Designing a minibinder for a lipocalin-like protein from Segetibacter

Our target is a lipocalin-like domain-containing protein from Segetibacter, possibly just one domain of it.

Here is its sequence: MKKSFFCLLLITLVSGSIKAQLANSKWKGVLELGSPVNVSFEFGKDTLAVMNLDQSSVLETMIYKVTNSTFTLVKVSGQSDCETSTIGKYKYEIKENTLILTTIEDVCEDRGPVLNNLKLVKNT

And here is our starting design, a three-helix minibinder of 66 residues: WNAKKEEEFRKKFSKLLEEIYKRMKKRGMSEEDIEEMFDLIIEYFAKNGKEAEFEKYLEKALRELA

Computed backbone of the complex, before any changes:
């Protein structure tokens, strides 16, 4: 009598990509820039544009790169007082439709506090 | 596009990059962070064919770090 064992090899390559995927996404929130400013954080493949929704203008254009649950920002251009090429490092977390940023370190003293504990809601 | 284009940018702008490196180190940035920033900006400007814009970007950064 033969034992019928079927080996069901279930290899699910779950990368958790949705939780770590910032590319091609947009997020709304409010930045405290002396007064509250309605913004959209618009992630491309390798760029982050911060849009001023109150003035229909670009506040900042940056380059970003993701490593695990952190990302690095480098200013390319914009209206902030941050110097060109200022680098910052942030933790990010995505819970459903909410993006939460936590500052690890930022060379631009004005940017780090503004983005620390920032909560953004996914924009369609 | 490819590593050759990025290497060409590094060579062409080496003097500007070296001076920026020195000034960023003086401000307390780690060498690892400076090289990471350089890799990101070089890749971005080289892949998008923005050589003249990259020169202006580096010149502005250098003036700001003065």
């Amino acid at each position: 009598m033969k034992k019928s064992f079927f080996c069901l090899l279930l290899i699910t390559l779950v990368s958790g990509s949705i939780k770590a995927q910032l590319a091609n996404s947009k997020w709304k929130g409010v930045l405290e820039l002396g007064s509250p400013v309605n913004v959209s954080f618009e992630f491309g493949k390798d760029t982050l544009a911060v849009m001023n929704l109150d003035q229909s203008s670009v506040l900042e254009t940056m380059i970003y790169k993701v490593t695990n649950s952190t990302f690095t920002l480098v200013k390319v251009s914009g209206q902030s007082d941050c110097e060109t090429s200022t680098i910052g490092k942030y933790k990010y977390e995505i819970k459903e439709n909410t993006l939460i940023l936590t500052t690890i370190e930022d060379v631009c003293e004005d940017r780090g506090p503004v983005l620390n504990n920032l909560k953004l809601v996914k924009n369609t | 596009w490819n590593a050759k284009k990025e290497e060409e940018f590094r060579k062409k702008f080496s003097k500007l990059l070296e001076e920026i490196y020195k000034r960023m180190k003086k401000r307390g940035m780690s060498e690892e962070d400076i090289e990471e920033m350089f890799d990101l900006i070089i890749e971005y400007f080289a892949k998008n064919g923005k050589e003249a814009e990259f020169e202006k970007y580096l010149e502005k950064a250098l003036r700001e770090l003065a």

The site on the target spans a set of strands, carrying Ile63, Lys65, Thr72, Val74, Val76, Ser85's neighbor Ile87 just beyond them, and Lys89, together with a loop containing Glu83, Thr84 and Ser85. The binder's second helix lies across the strands, while its first and third helices reach the loop. Every structure and binding change here is a computational prediction rather than an observation. A script chooses the changes, and each candidate is built on, and compared with, the best design so far, which we call the incumbent.

We begin with F45L/Y57L, predicted to be a far weaker binder than the incumbent. The binder's Tyr57, on helix 3, rests against the target's Val76, Thr84 and Ser85 and hydrogen-bonds to the backbone of Lys75 and Ser85. Its Phe45, on helix 2, only grazes Val76. Leucine cannot make those hydrogen bonds, but with both rings gone and no reliable model of the complex, we cannot divide the blame.

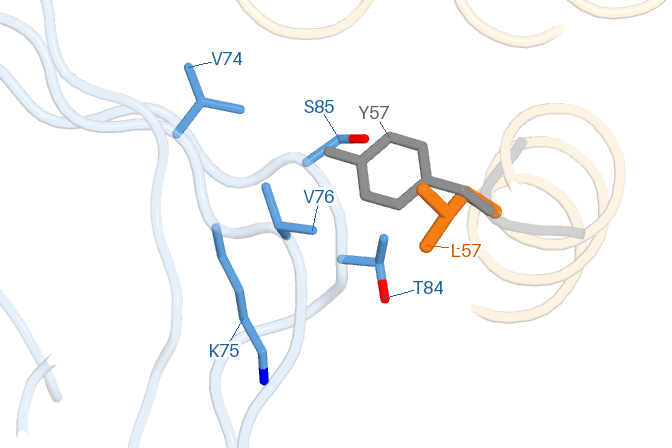
Y57L laid onto the incumbent's pose near target Val76, Thr84 and Ser85, with the old side chain gray, the new one orange and target residues blue. In every panel, a dashed line is a polar contact in that particular model; the description keeps to bonds found in a majority of the models.

Applied to the incumbent, R27Y/Y57G strongly disfavors binding in the model. The binder's Arg27, on helix 1, has a salt bridge to the target's Glu83 that tyrosine cannot keep. Glycine at 57 removes the side chain altogether and may loosen its helix. Either could matter, and the placement of the binder becomes uncertain.

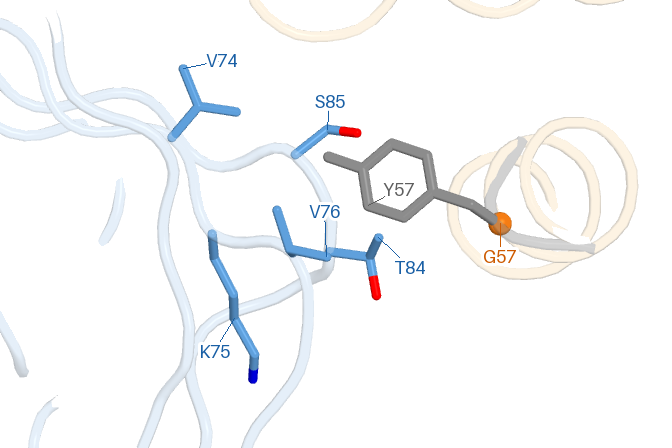
Y57G laid onto the incumbent's pose, with target Lys75, Val76, Thr84 and Ser85.

Introduced alone, R27F compromises the predicted affinity. There is no trustworthy pose to inspect, but phenylalanine has no charge to offer the target's Glu83, which suggests that the salt bridge is worth having.

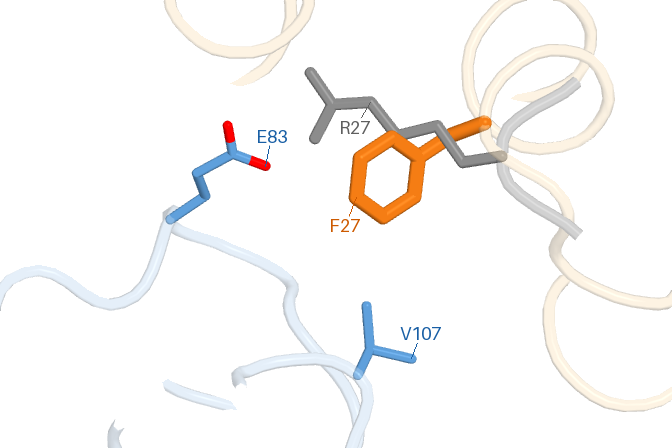
R27F beside target Glu83 and Val107.

After L40F/A61L, the binder is expected to hold on more loosely than the incumbent does. Its Leu40, on helix 2, lies against the target's Lys65, and its Ala61, on helix 3, against Thr84. Both replacements add bulk where the proteins already meet. Crowding is plausible, though the model settles on no clear arrangement.

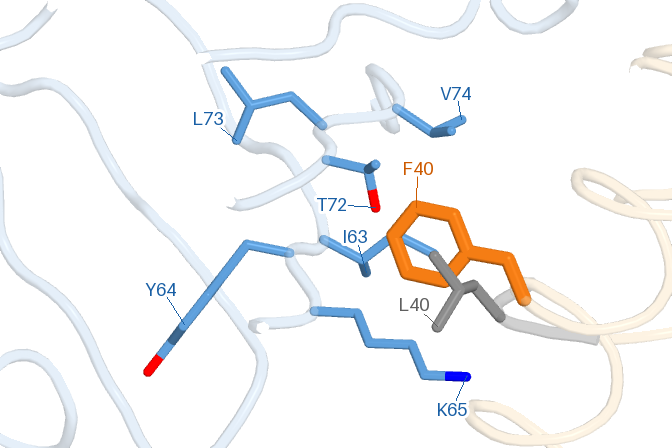
L40F among target Ile63, Lys65, Thr72 and Val74.

According to the prediction, K60Q makes the binder no better or worse at holding the target. Lysine and glutamine alike merely brush the target's Thr84 from helix 3, so the charge seems dispensable here. Some extra packing along helix 2 brings no evident gain, and we keep the lysine.

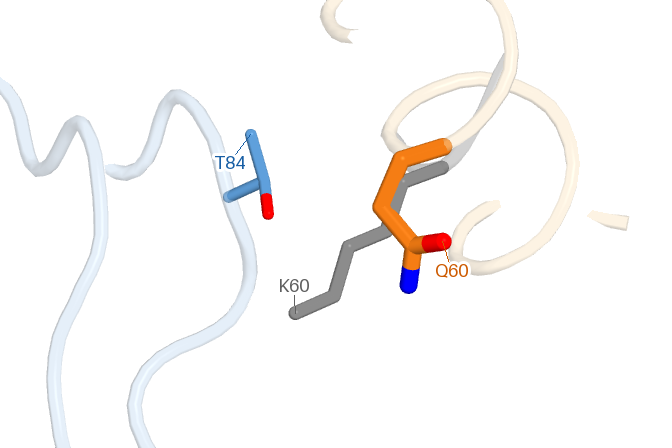
K60Q next to target Thr84.

The F45E variant shows much poorer predicted binding, and no dependable pose. That is striking, since the binder's Phe45 hardly reaches the target's Val76. Its contacts do not explain the loss. Perhaps the ring supports the binder's own helical bundle, where a charge would be unwelcome.

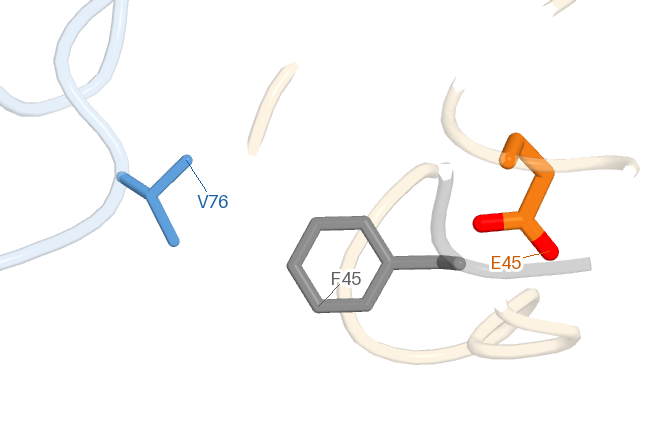
F45E near target Val76.

F45Q is likewise modelled as a far weaker binder than the incumbent, again with its position unresolved. Glutamine is neutral, so charge cannot be the whole story. Every replacement of Phe45 so far, including leucine in a pair, fits the idea that the large aromatic ring itself matters.

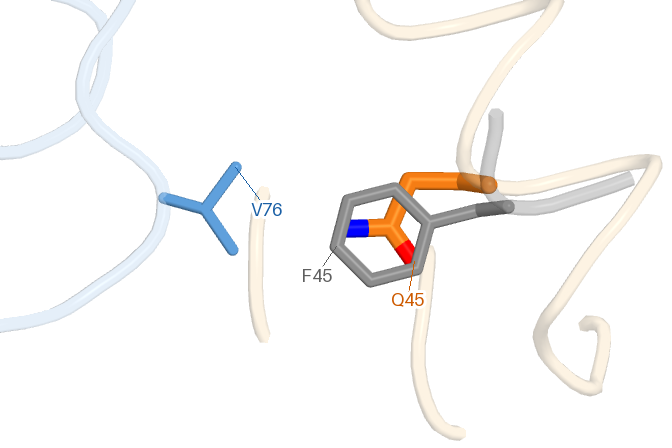
F45Q near target Val76.

Next, M37A is predicted to disfavor binding. From helix 2, the binder's Met37 covers the target's Val74 and Ser85. Alanine touches Ile87 instead, and the binder's Ile41 picks up the vacated contacts. That apparently falls short of having a substantial nonpolar side chain at 37.

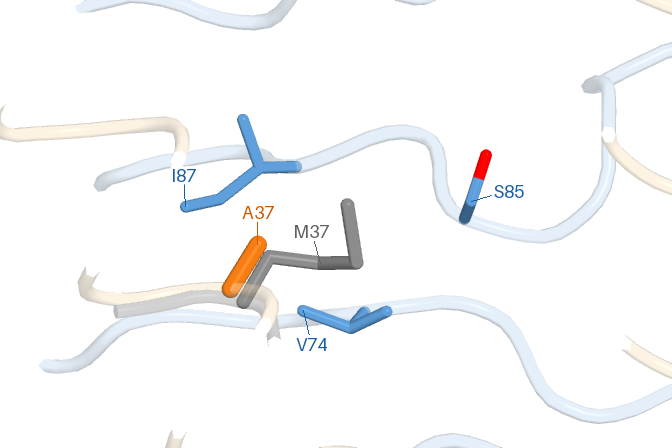
M37A with target Val74, Ser85 and Ile87.

Introduced together, E36L/L40I improve the computed affinity. The binder's Glu36 gives up a hydrogen bond to the target's Thr72 and a salt bridge to Lys89, and the leucine settles on Ile87. At 40, where leucine met only Lys65, isoleucine also meets Ile63, Thr72 and Val74. The binder's Glu43 gains a salt bridge to Lys65 too. Broader nonpolar packing seems to outweigh the lost polar contacts, though we cannot credit either change alone. This candidate becomes the incumbent.

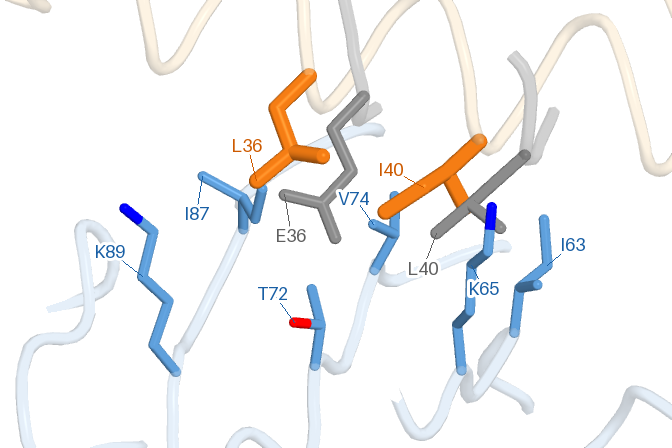
L40I and E36L with target Ile63, Lys65, Thr72, Val74, Ile87 and Lys89.

After K15G, the binder is predicted to hold on about as tightly as the incumbent does. Neither residue at this helix 1 position makes lasting contact with the target, which fits the outcome. The change is not carried forward.

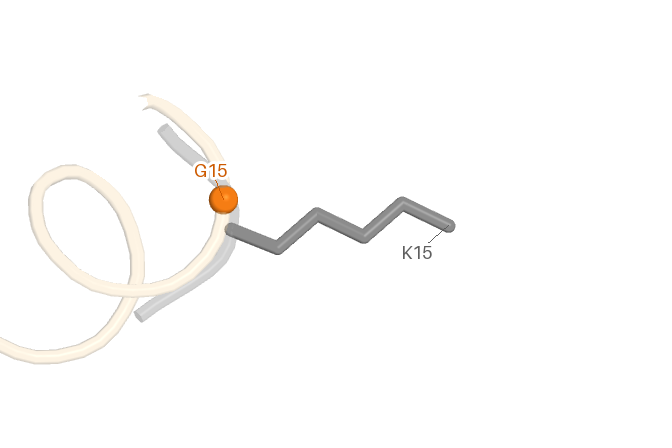
K15G, with no target residue close enough to be drawn.

According to the model, M29L/Y57T makes the binder much worse at holding the target. In the binder's loop, leucine at 29 keeps methionine's contact with the target's Val107 but loses Ile87. Threonine at 57 only skims Val76, Thr84 and Ser85, and tyrosine's hydrogen bonds vanish. Shorter reach at either position could be responsible.

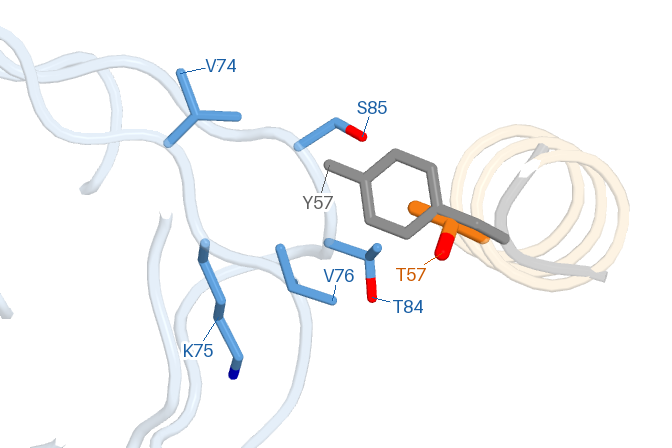
Y57T facing target Lys75, Val76, Thr84 and Ser85.

The R27M/I41L variant shows far poorer computed binding. Methionine at 27 loses the salt bridge to the target's Glu83 and finds no stable partner. On helix 2, leucine at 41 leans on Val74, which isoleucine only brushed. The lost charge is a natural suspect, given R27F, but the leucine may contribute as well.

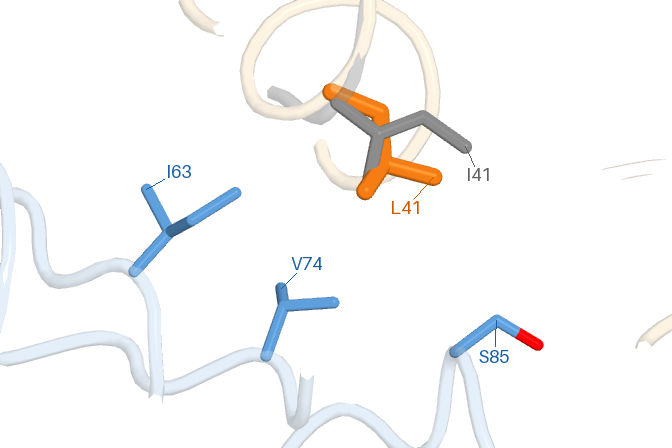
I41L near target Ile63, Val74 and Ser85.

As a variant of the incumbent, I40T/Y57D is predicted to be a much weaker binder. Threonine puts a smaller, polar group where the binder's Ile40 covers the target's strands, and aspartate puts a short, charged one in place of Tyr57. Both could spoil the packing, but the modelled complex is too uncertain to tell.

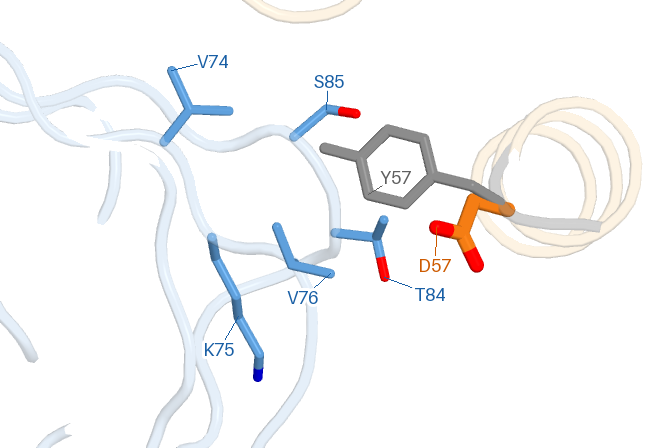
Y57D laid onto the incumbent's pose, with target Lys75, Val76, Thr84 and Ser85.

Applied to the incumbent, I40L/Y57K disfavors predicted binding. Leucine at 40 touches the same target residues as isoleucine. Lysine at 57 trades all of tyrosine's contacts for a hydrogen bond to the backbone of the target's Thr84. The visible loss is at 57, suggesting that a flexible chain stands in poorly for a ring.

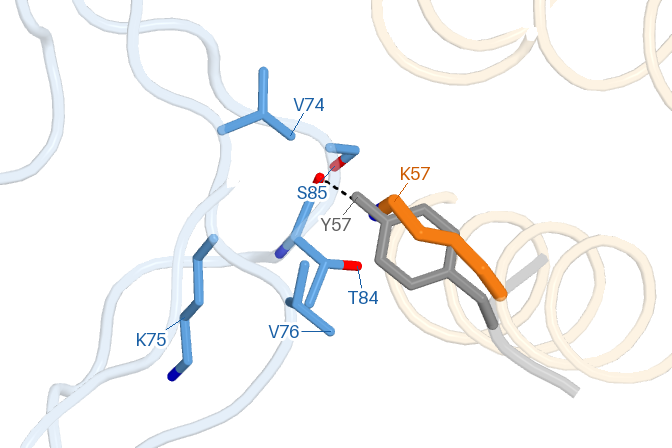
Y57K with target Lys75, Val76, Thr84 and Ser85.

With E64N, the computed affinity is badly compromised. The binder's Glu64, on helix 3, lies against the target's Glu83 and Thr84 and hydrogen-bonds to both the side chain and the backbone of Thr84. Asparagine keeps only the packing on Glu83. Shorter and uncharged, it appears unable to anchor this loop.

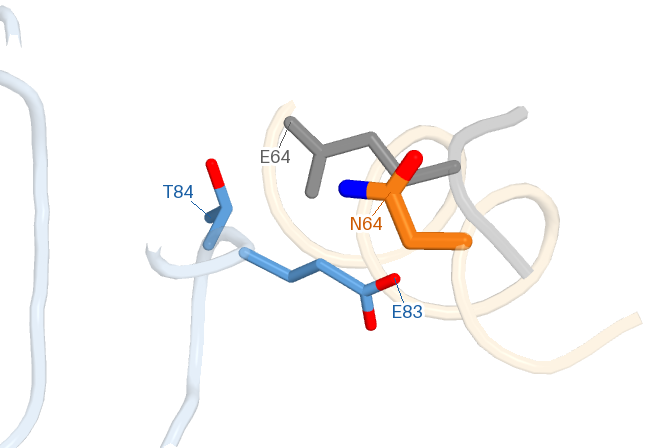
E64N beside target Glu83 and Thr84.

After M37L/Y57H, the binder is expected to hold on more tightly than the incumbent does. Leucine at 37 preserves methionine's packing on the target's Val74 and Ser85. Histidine at 57 rests on Thr84 alone, without tyrosine's hydrogen bonds, so those bonds are not indispensable. Meanwhile the binder's Lys60 meets Thr84, and its Glu64 gains a hydrogen bond to the Ser85 backbone, despite nearing the like-charged Glu83. A compact ring may let helix 3 sit better, but the two changes are not tested apart. Both pass into the new incumbent.

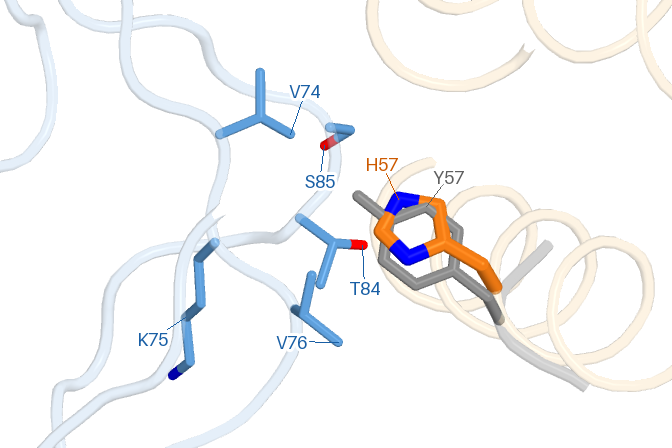
Y57H with target Lys75, Val76, Thr84 and Ser85.

According to the prediction, E64P makes the binder far worse at holding the target. Proline loses all of glutamate's contacts, including hydrogen bonds to the target's Thr84 and Ser85, and may distort the helix end. The binder's Met24 and Leu37 also leave Ser85, although His57 now reaches it. As with asparagine, relief from charge repulsion seems poor compensation for the lost anchor.

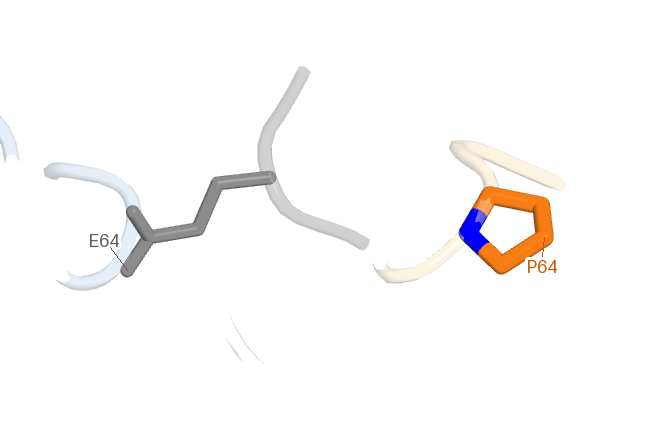
E64P, with the old binder laid onto the new pose and no target residue close enough to be drawn.

The M24L variant shows better predicted binding. On helix 1, leucine sits against the target's Ser85 just as methionine does. Elsewhere, the binder's Glu64 no longer crowds the target's Glu83, while its Ile40 loses touch with Lys65 and Thr72. The less flexible leucine may seat the helices better, but the contacts offer no clear explanation. This is now the incumbent.

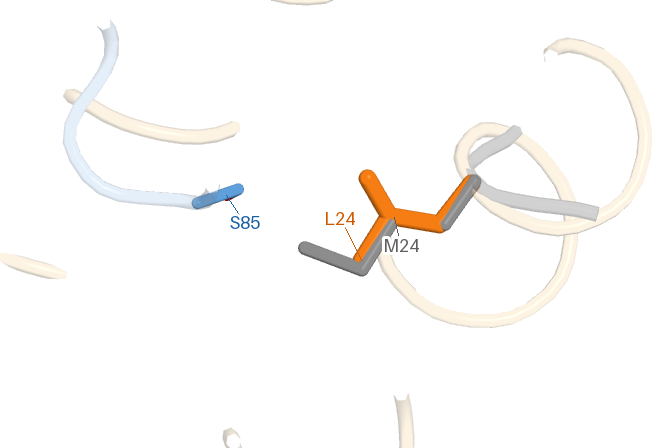
M24L against target Ser85.

E7A/A61I is modelled as a weaker binder than the incumbent. The binder's position 7, on helix 1, stays clear of the target either way. Isoleucine at 61 presses on the target's Thr84 and Ser85, which alanine only grazes, and the binder's Leu24 loses Ser85. Added bulk may push the loop away, echoing the candidate with A61L, though neither change at 61 is tested alone.

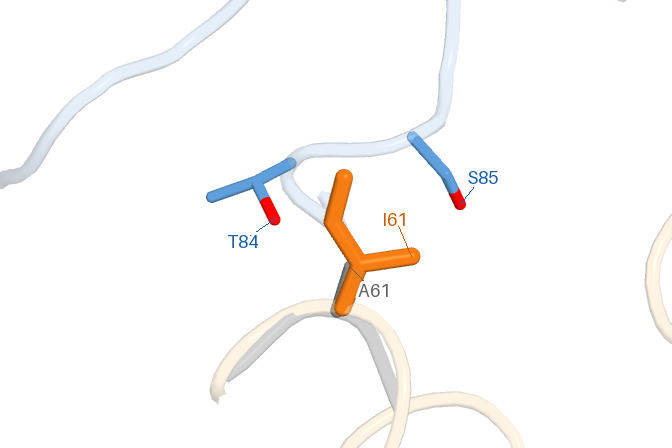
A61I beside target Thr84 and Ser85.

Our best design therefore carries M24L/E36L/M37L/L40I/Y57H. It is predicted to bind far better than the starting design, with a confidently modelled interface.

Here is its sequence: WNAKKEEEFRKKFSKLLEEIYKRLKKRGMSEEDIELLFDIIIEYFAKNGKEAEFEKHLEKALRELA

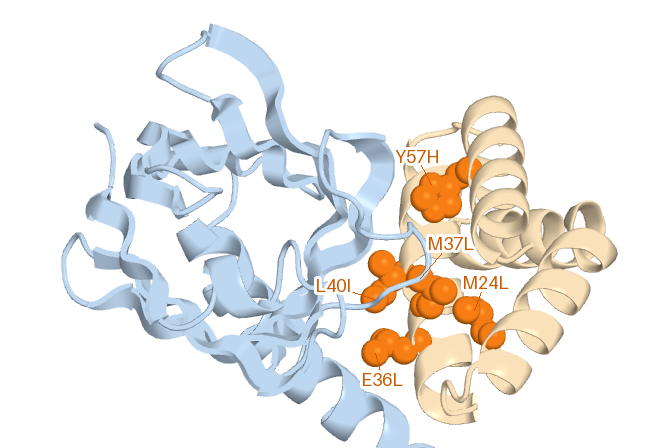
The whole final complex, with the target pale blue, the binder pale orange and the side chains that differ from the start as orange spheres.

So what does this target want from a binder? The predictions favor medium-sized nonpolar side chains along helix 2, with Leu36, Leu37 and Ile40 covering the target's Ile87, Val74 and Ile63, and Tyr44 lying over Thr47 and Ile63. Around them sit salt bridges from the binder's Arg27 to Glu83, Asp33 to Lys89, and Glu43 to Lys65, of which only the first is probed directly.

At the target's loop, the predictions favor leucine at binder position 24 against Ser85, and above all glutamate at 64, hydrogen-bonded to Thr84. Position 57 does best with a ring that can also hydrogen-bond, either tyrosine or, alongside Leu37, histidine. Phe45 is worth keeping despite its slight contact with the target. The predictions argue against shrinking 37 to alanine, making 45 polar, or removing the charge at 27 or the anchor at 64. More tentatively, since the evidence comes from paired changes, they discourage extra bulk at 61, an aromatic or polar residue at 40, and a side chain without a ring at 57.